The target was the beta subunit of protocatechuate 3,4-dioxygenase from Gloeobacter, or possibly one domain of it. Its binding site was a patch of beta strands and the loops around them.

Target sequence: MRAHGLVLAGLGLLLALPAQAETVYGRVFETLQGSVFTGAKVILLSNPPQQTTTDGQGQYWFRDVKPGAYLVRLVIAGRPEITGRVIVHRGTTIAHLDLSKIGTPGSEDEY

Starting binder, an 80-residue minibinder: MSREERKRREKELMRRLIEGLPEEWRALYREFFRQVPDKDEEYELEEVEGTFENLRAELGESKGRLIDSVWEEYVKIRRQ

In silico complex, binder last:
């Protein structure tokens, strides 16, 4: 537990670790359909990779993420695997994954 | 070196990196550089460092020399 940016205290001084306090939060949804995806697997291509599963409202979190740019793999039953992108900043990064923009029907991903 | 010249050189280095990457990484890096360096600010160093570490972890077998070369030049520019 702990260690806000104040260097207070005891083991919080393994502070190379506090950089991993960076959190990614987002939702997996599809704007054109209004869909929310429960139980979708989200894989962050960190080293080592992390993965999580969306909750009943399509929400997901990753913790202990170093700032930087990452690819994200999204696995939804009955659909091809989808690749997204997230840029993680200091603090909590909000990274929503809108399938309407990532590789949905008829159009390809944009550059 | 002036700030404007440093930014120009940083952008040139990052363009060189992008051109050498596989296609799926190019789109990510183009977006990263469009978002991170505002016209009047430098790239956030820790975000650049983390991004290079991710590239090295994923592509070090095939692109390690390119990645390391660009990183070394980037660090030199930032030290100036």
């Amino acid at each position: 537990m702990r260690a806000h940016g104040l260097v207070l205290a005891g083991l919080g001084l393994l502070l190379a670790l506090p950089a991993q306090a960076e959190t990614v939060y987002g939702r997996v949804f599809e704007t054109l359909q209004g869909s929310v995806f429960t139980g979708a697997k989200v894989i962050l291509l960190s080293n080592p990779p992390q993965q999580t599963t969306t909750d009943g409202q399509g929400q997901y979190w990753f913790r202990d993420v170093k700032p930087g740019a990452y690819l994200v793999r999204l696995v939804i039953a009955g659909r091809p695997e989808i690749t997204g992108r997230v840029i993680v900043h200091r603090g909590t990064t909000i990274a929503h994954l809108d399938l309407s923009k990532i590789g949905t029907p008829g159009s390809e991903d944009e550059y | 070196m002036s700030r404007e010249e440093r930014k120009r050189r940083e952008k040139e280095l990052m363009r060189r990196l992008i051109e050498g990457l596989p296609e799926e990484w190019r789109a990510l890096y183009r977006e990263f550089f469009r978002q991170v360096p505002d016209k009047d600010e430098e790239y956030e160093l820790e975000e650049v460092e983390g991004t290079f570490e991710n590239l090295r972890a994923e592509l070090g077998e095939s692109k390690g020399r390119l990645i390391d070369s660009v990183w070394e030049e980037y660090v030199k520019i930032r030290r100036q």

The binder initially met the target's Ala69, Tyr70, Leu71, Arg85 and Ile87 with helix 2, while helix 3 reached Ala69, Tyr70 and loop residues Asn47, Lys66, Pro67, His89 and Arg90. Every structure and binding outcome here was computed, not measured. Each design was made from the best one so far, the current lead, and all replacements were in the binder.

## Design 1: positions 34 and 72

With p.Arg34Leu/p.Glu72Asp, predicted binding was better than for the starting binder. Neither position 34 in helix 2 nor position 72 in helix 3 held a steady target contact, before or after. The pose shifted, but the contacts did not explain the gain. Both replacements were carried forward.

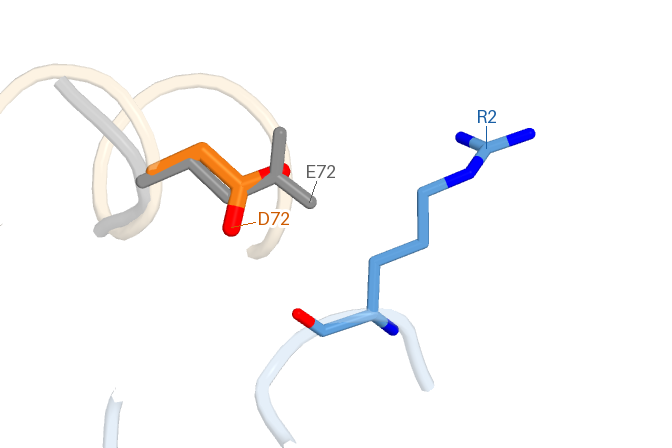
The p.Glu72Asp site near target Arg2, with the old binder laid onto the new pose, the old side chain gray, the new one orange and target residues blue. Here and below, any dashes link polar atoms that lie close in one sampled model; only those that persist from model to model count as bonds in the text.

## Design 2: position 57

In the model, p.Ala57Leu strongly disfavored complex formation. The binder's Ala57, in helix 3, had rested against target Asn47, and with leucine no reliable pose emerged. A larger, branched side chain probably could not fit so close to that loop. Alanine stayed.

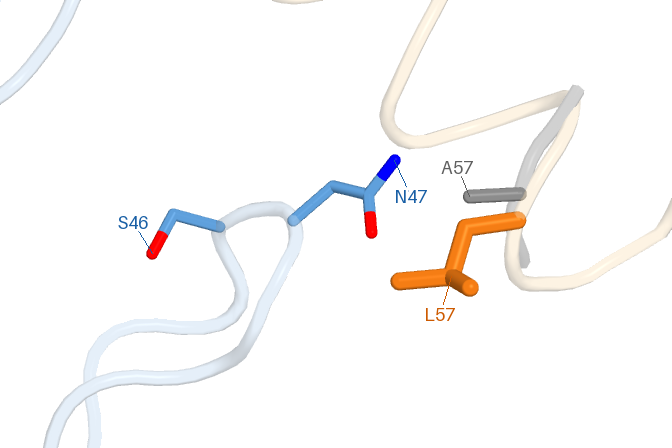
The p.Ala57Leu replacement beside target Ser46 and Asn47.

## Design 3: positions 24 and 46

The p.Glu24Ile/p.Glu46His pair was predicted to be a major setback. Binder Glu24 in helix 2 had no stable partner, but Glu46 in helix 3 had touched target Pro67 and formed a salt bridge with Arg90. The variant could not be placed confidently and was dropped. Losing the negative charge opposite Arg90 was a plausible cause, though the isoleucine may have contributed.

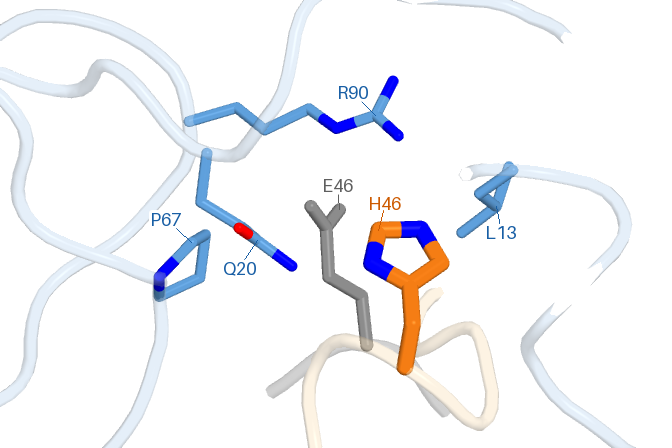
The p.Glu46His site near target Pro67 and Arg90, with the variant laid onto the earlier pose.

## Design 4: positions 24 and 25

Once p.Glu24Ser/p.Trp25Leu was made, the binder was expected to grip more loosely than the current lead. Its Trp25, in helix 2, had leaned on target Leu71, while Glu24 had no steady contact. The new pose was too uncertain to show which replacement mattered, and neither was kept.

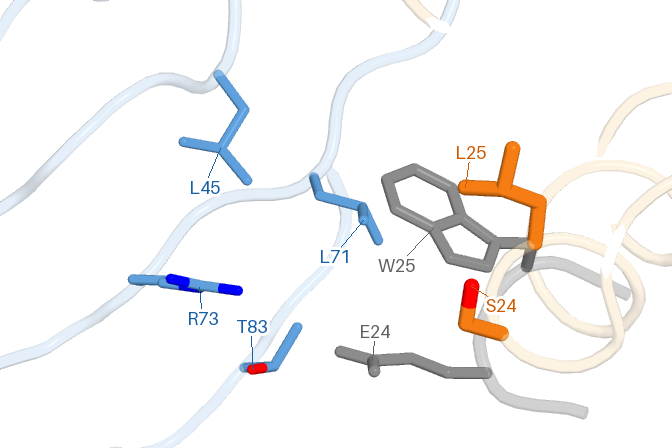
The p.Glu24Ser/p.Trp25Leu replacements with target Leu45, Leu71, Arg73 and Thr83.

## Design 5: positions 51 and 79

Benchmarked against the current lead, p.Thr51Tyr/p.Arg79Gln ranked far lower for predicted binding. In helix 3, binder Thr51 had nestled against target Ala69 and hydrogen-bonded to its backbone, whereas Arg79 had no regular partner. No dependable pose remained, and the pair was discarded. I suspect the tyrosine, whose ring would hold its hydroxyl too far out to mimic threonine, but it was not tested alone.

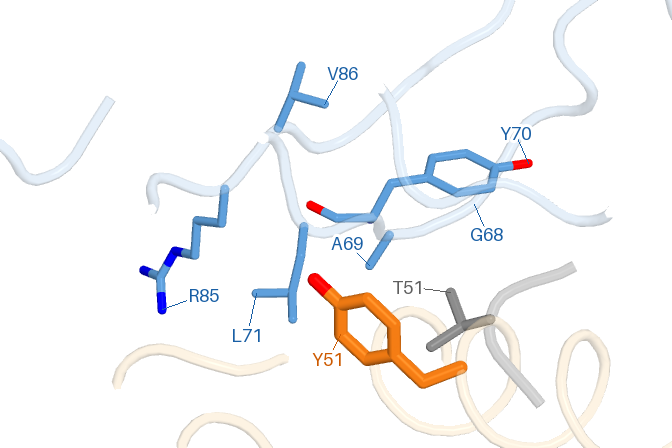
The p.Thr51Tyr replacement beside target Gly68, Ala69 and Tyr70.

## Design 6: positions 12 and 58

For p.Glu12Ala/p.Glu58Arg, the binding prediction came out better than the current lead's. Position 12 in helix 1 made no lasting contact either way, and Arg58 in helix 3 lay against target Leu45, as the glutamate had.

The pose moved, however. Binder Asn54 traded its hydrogen bond to the backbone of target Ala69 for bonds to the backbone of Leu45 and Asn47, and binder Tyr43 gained contact with target Ile87. An asparagine amide can both donate and accept hydrogen bonds, which suits an exposed loop backbone. That rearrangement may have helped, and both replacements went forward.

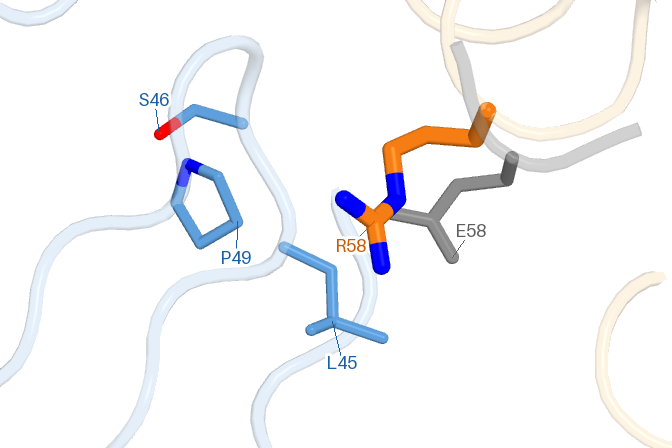
The p.Glu58Arg replacement near target Leu45, Ser46 and Pro49.

## Design 7: positions 49 and 68

The p.Glu49Gln/p.Asp68Asn pair likely disfavored complex formation. It turned two helix 3 acids into neutral amides, with no steady target contact at either position before or after. The pose shifted, but the contacts offered no explanation, and both acids stayed.

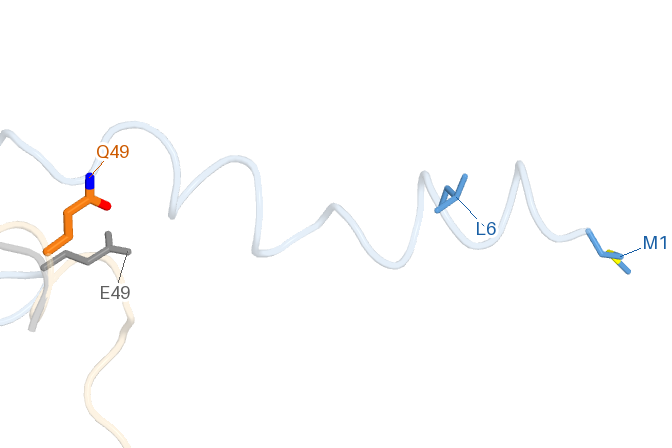
The p.Glu49Gln replacement near target Met1 and Leu6.

## Design 8: position 58

By prediction, p.Arg58Gln was a wash. In a shifted pose, the binder's glutamine still touched target Leu45 and added a hydrogen bond to the backbone of Ser46. Positive charge therefore seemed unnecessary here, and the extra bond brought no net gain. The current lead kept arginine.

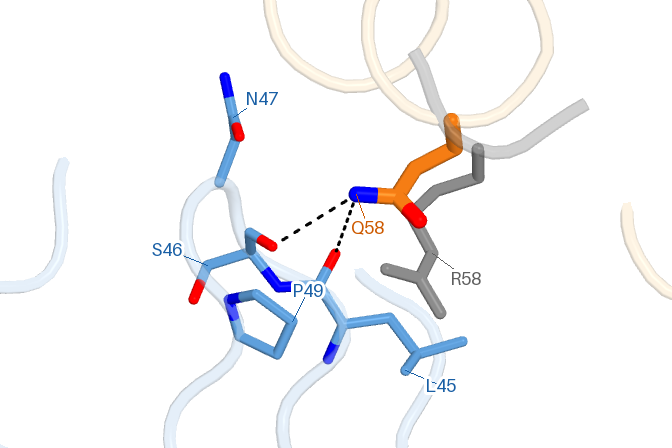
The p.Arg58Gln replacement with target Leu45, Ser46 and Asn47.

## Design 9: positions 25 and 46

With p.Trp25Asn/p.Glu46Asp in place, the modelled grip was about as tight as the current lead's. Binder Asn25 only grazed target Leu71, where tryptophan had made fuller contact. The shorter Asp46 lost its packing with target Pro67 and Arg90 but preserved the salt bridge to Arg90. This suggested that charge mattered more than length at 46 and that the ring at 25 was dispensable, although opposing effects could have cancelled. The pair was not adopted.

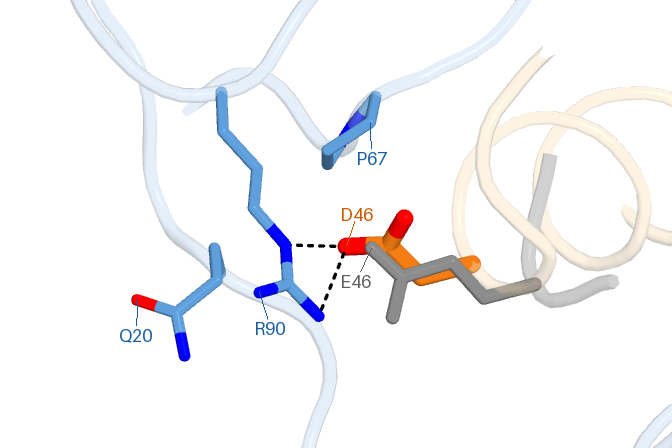
The p.Glu46Asp replacement near target Gln20, Pro67 and Arg90.

## Design 10: positions 43 and 46

Against the current lead, p.Tyr43His/p.Glu46Val ranked much lower in computed binding. The binder's loop residue Tyr43 had contacted target Ile87 and His89, and Glu46 had met Pro67 and Arg90. The variant gave no trustworthy pose and was set aside. Valine cannot form a salt bridge, so the result fitted a need for an acid at 46, but the histidine could have shared the blame.

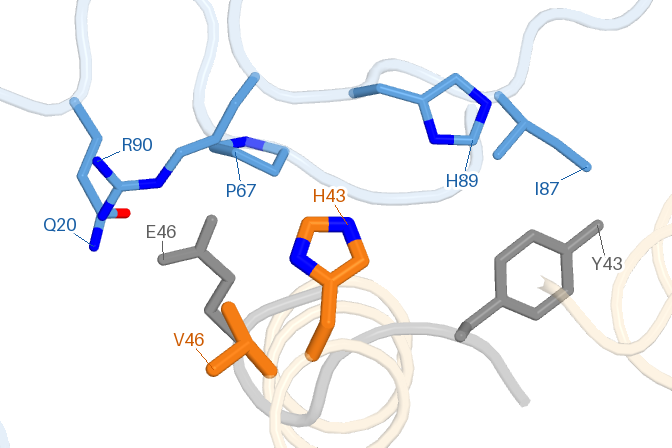
The p.Tyr43His/p.Glu46Val sites near target Pro67, Ile87, His89 and Arg90, with the variant laid onto the earlier pose.

## Design 11: position 24

For p.Glu24Trp, predicted binding was far worse than the current lead's. By this stage binder Glu24 had a salt bridge with target Arg73. Tryptophan gave that up and lay against target Thr83, Thr104, Pro105 and Glu110. As the pose shifted, binder Tyr43 lost contact with target Ile87, and Thr51 no longer packed against Ala69. The ring's new contacts apparently could not repay those losses, so glutamate stayed.

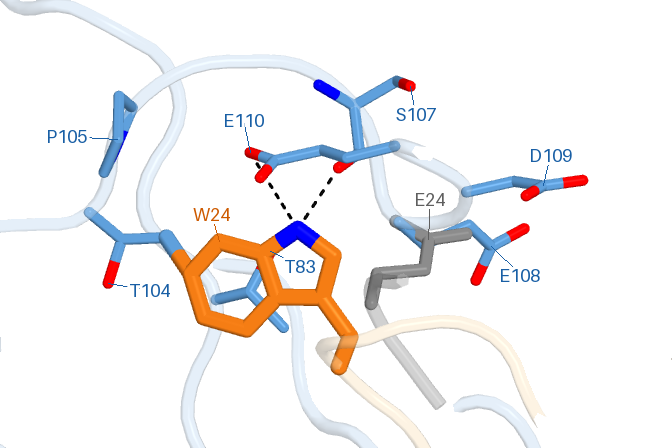
The p.Glu24Trp replacement with target Thr83, Thr104, Pro105 and Glu110.

## Design 12: position 52

The p.Phe52Ile replacement was computed to disfavor complex formation heavily. Neither side chain at this helix 3 position consistently touched the target, and binder Arg58 even gained a hydrogen bond to the backbone of target Ser46. The contacts did not account for the drop. Phenylalanine, which was retained, may have supported the binder's own fold better than a smaller, beta-branched residue.

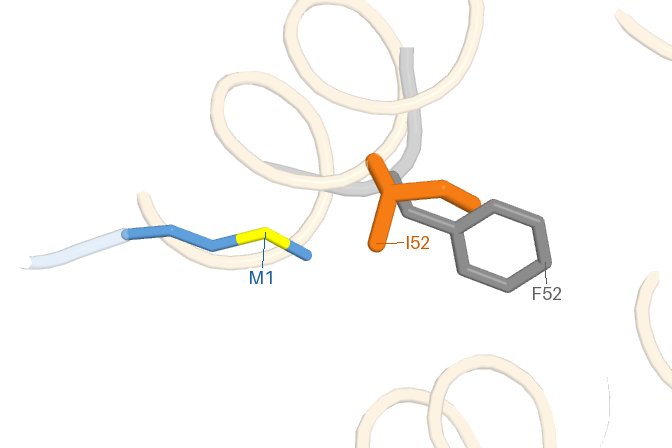
The p.Phe52Ile replacement with target Met1.

## Design 13: positions 25 and 40

The p.Trp25Asn/p.Asp40Gly pair was likely an improvement. Binder Asn25 again only brushed target Leu71, and loop position 40 had no steady partner as either residue. Glycine might have eased the loop's geometry, but neither replacement was tested alone and no new contact explained the gain. Both entered the current lead.

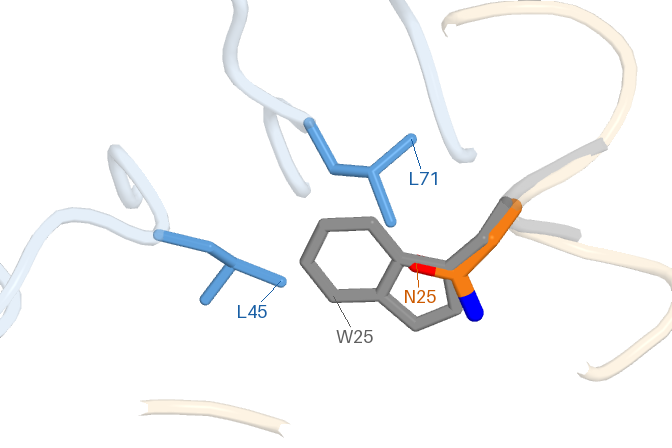
The p.Trp25Asn replacement near target Leu45 and Leu71.

## Design 14: position 39

Once p.Lys39Asn was made, the binder was predicted to hold the target more tightly than the current lead did. Neither residue at this loop position engaged the target steadily. The pose shifted, so an indirect effect through loop shape or charge was possible. Asparagine was kept.

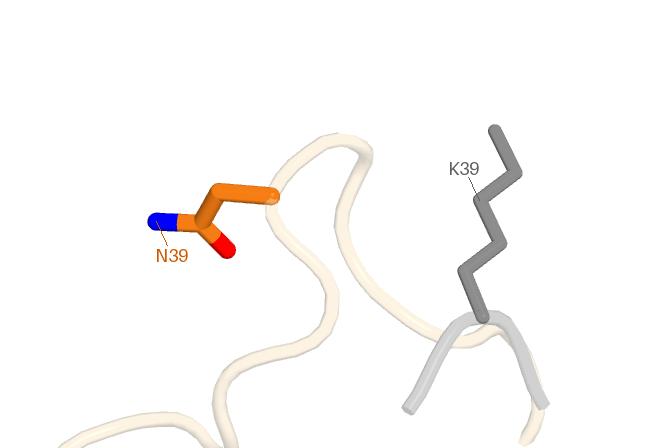
The p.Lys39Asn site, with the old binder laid onto the new pose and no target residue close enough to draw.

## Design 15: position 44

Compared with the current lead, p.Glu44Asp ranked higher for predicted binding. The shorter loop acid, like its predecessor, had no regular target partner. In the shifted pose, binder Tyr43 left target Ile87 and His89, and Glu46 kept its salt bridge to Arg90 but stopped packing against it. Those packing contacts were evidently expendable, though their loss did not explain the gain. Aspartate was carried forward.

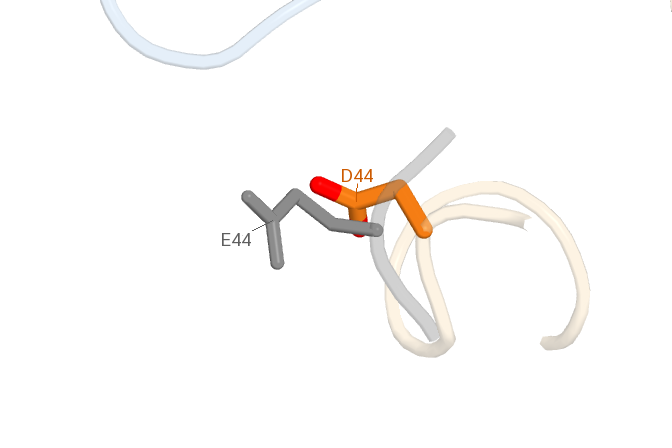
The p.Glu44Asp site, with the old binder laid onto the new pose and no target residue near enough to show.

## Design 16: positions 27 and 29

The prediction for p.Ala27Tyr/p.Tyr29Phe was much worse than for the current lead. In helix 2, binder Ala27 had sat against target Arg85, a contact tyrosine did not maintain. Tyr29 had only skimmed target Ala69, whereas Phe29 contacted Ala69, Tyr70 and Leu71.

In the altered pose, binder Glu24 reached target Leu71 and the backbone of Leu28 hydrogen-bonded to target Arg85. However, Leu28 lost target Ala69 and Tyr70, and binder Glu31 lost target Ile87. Helix 2 seemed to have settled into a less favorable position, and neither replacement was kept.

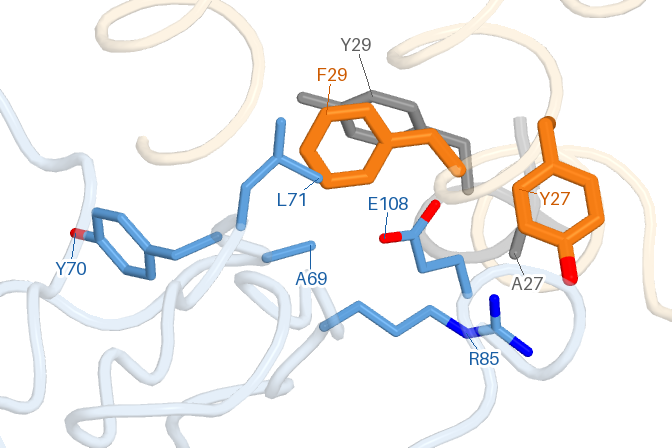
The p.Ala27Tyr/p.Tyr29Phe replacements with target Ala69, Tyr70, Leu71 and Arg85.

## The resulting binder and what the target wants

Design 15 was the best overall, with a confidently modelled interface and far better predicted binding than the start. It carried p.Glu12Ala/p.Trp25Asn/p.Arg34Leu/p.Lys39Asn/p.Asp40Gly/p.Glu44Asp/p.Glu58Arg/p.Glu72Asp.

Final sequence: MSREERKRREKALMRRLIEGLPEENRALYREFFLQVPDNGEEYDLEEVEGTFENLRARLGESKGRLIDSVWDEYVKIRRQ

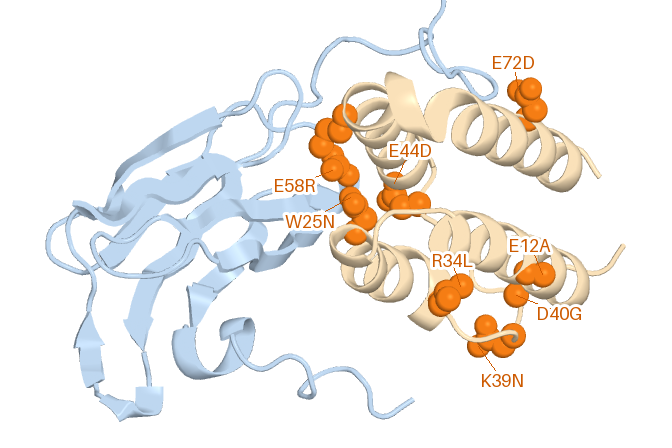
The whole final complex, with the target pale blue, the binder pale orange and side chains that differ from the start as orange spheres.

The predictions favored a hydrophobic center, with binder Leu28 and Phe32 covering the target strands around Ala69, Leu71 and Ile87. Around it, binder acids met target bases: Glu24 with Arg73, Glu31 with Arg85, Glu46 with Arg90 and Glu53 with Lys66, while Glu47 hydrogen-bonded to His89. The binder's compact, polar Thr51 and Asn54 bonded to target backbone, and its Glu49 and Trp71 touched target Leu13 and Leu8. Many of these positions were never varied, so their roles rested on the modelled structure alone.

The predictions also favored keeping alanine at binder position 57, phenylalanine at 52 and glutamate at 24. Paired replacements pointed more tentatively to an acid at 46 and small side chains at 27 and 51. Position 58 accepted arginine or glutamine, and 25 did not need a ring. Most retained replacements lay outside the steady contacts, notably in the loop before helix 3, so that loop looked worth tuning. The things to avoid were added bulk at close contacts and the loss of acids facing the target's arginines.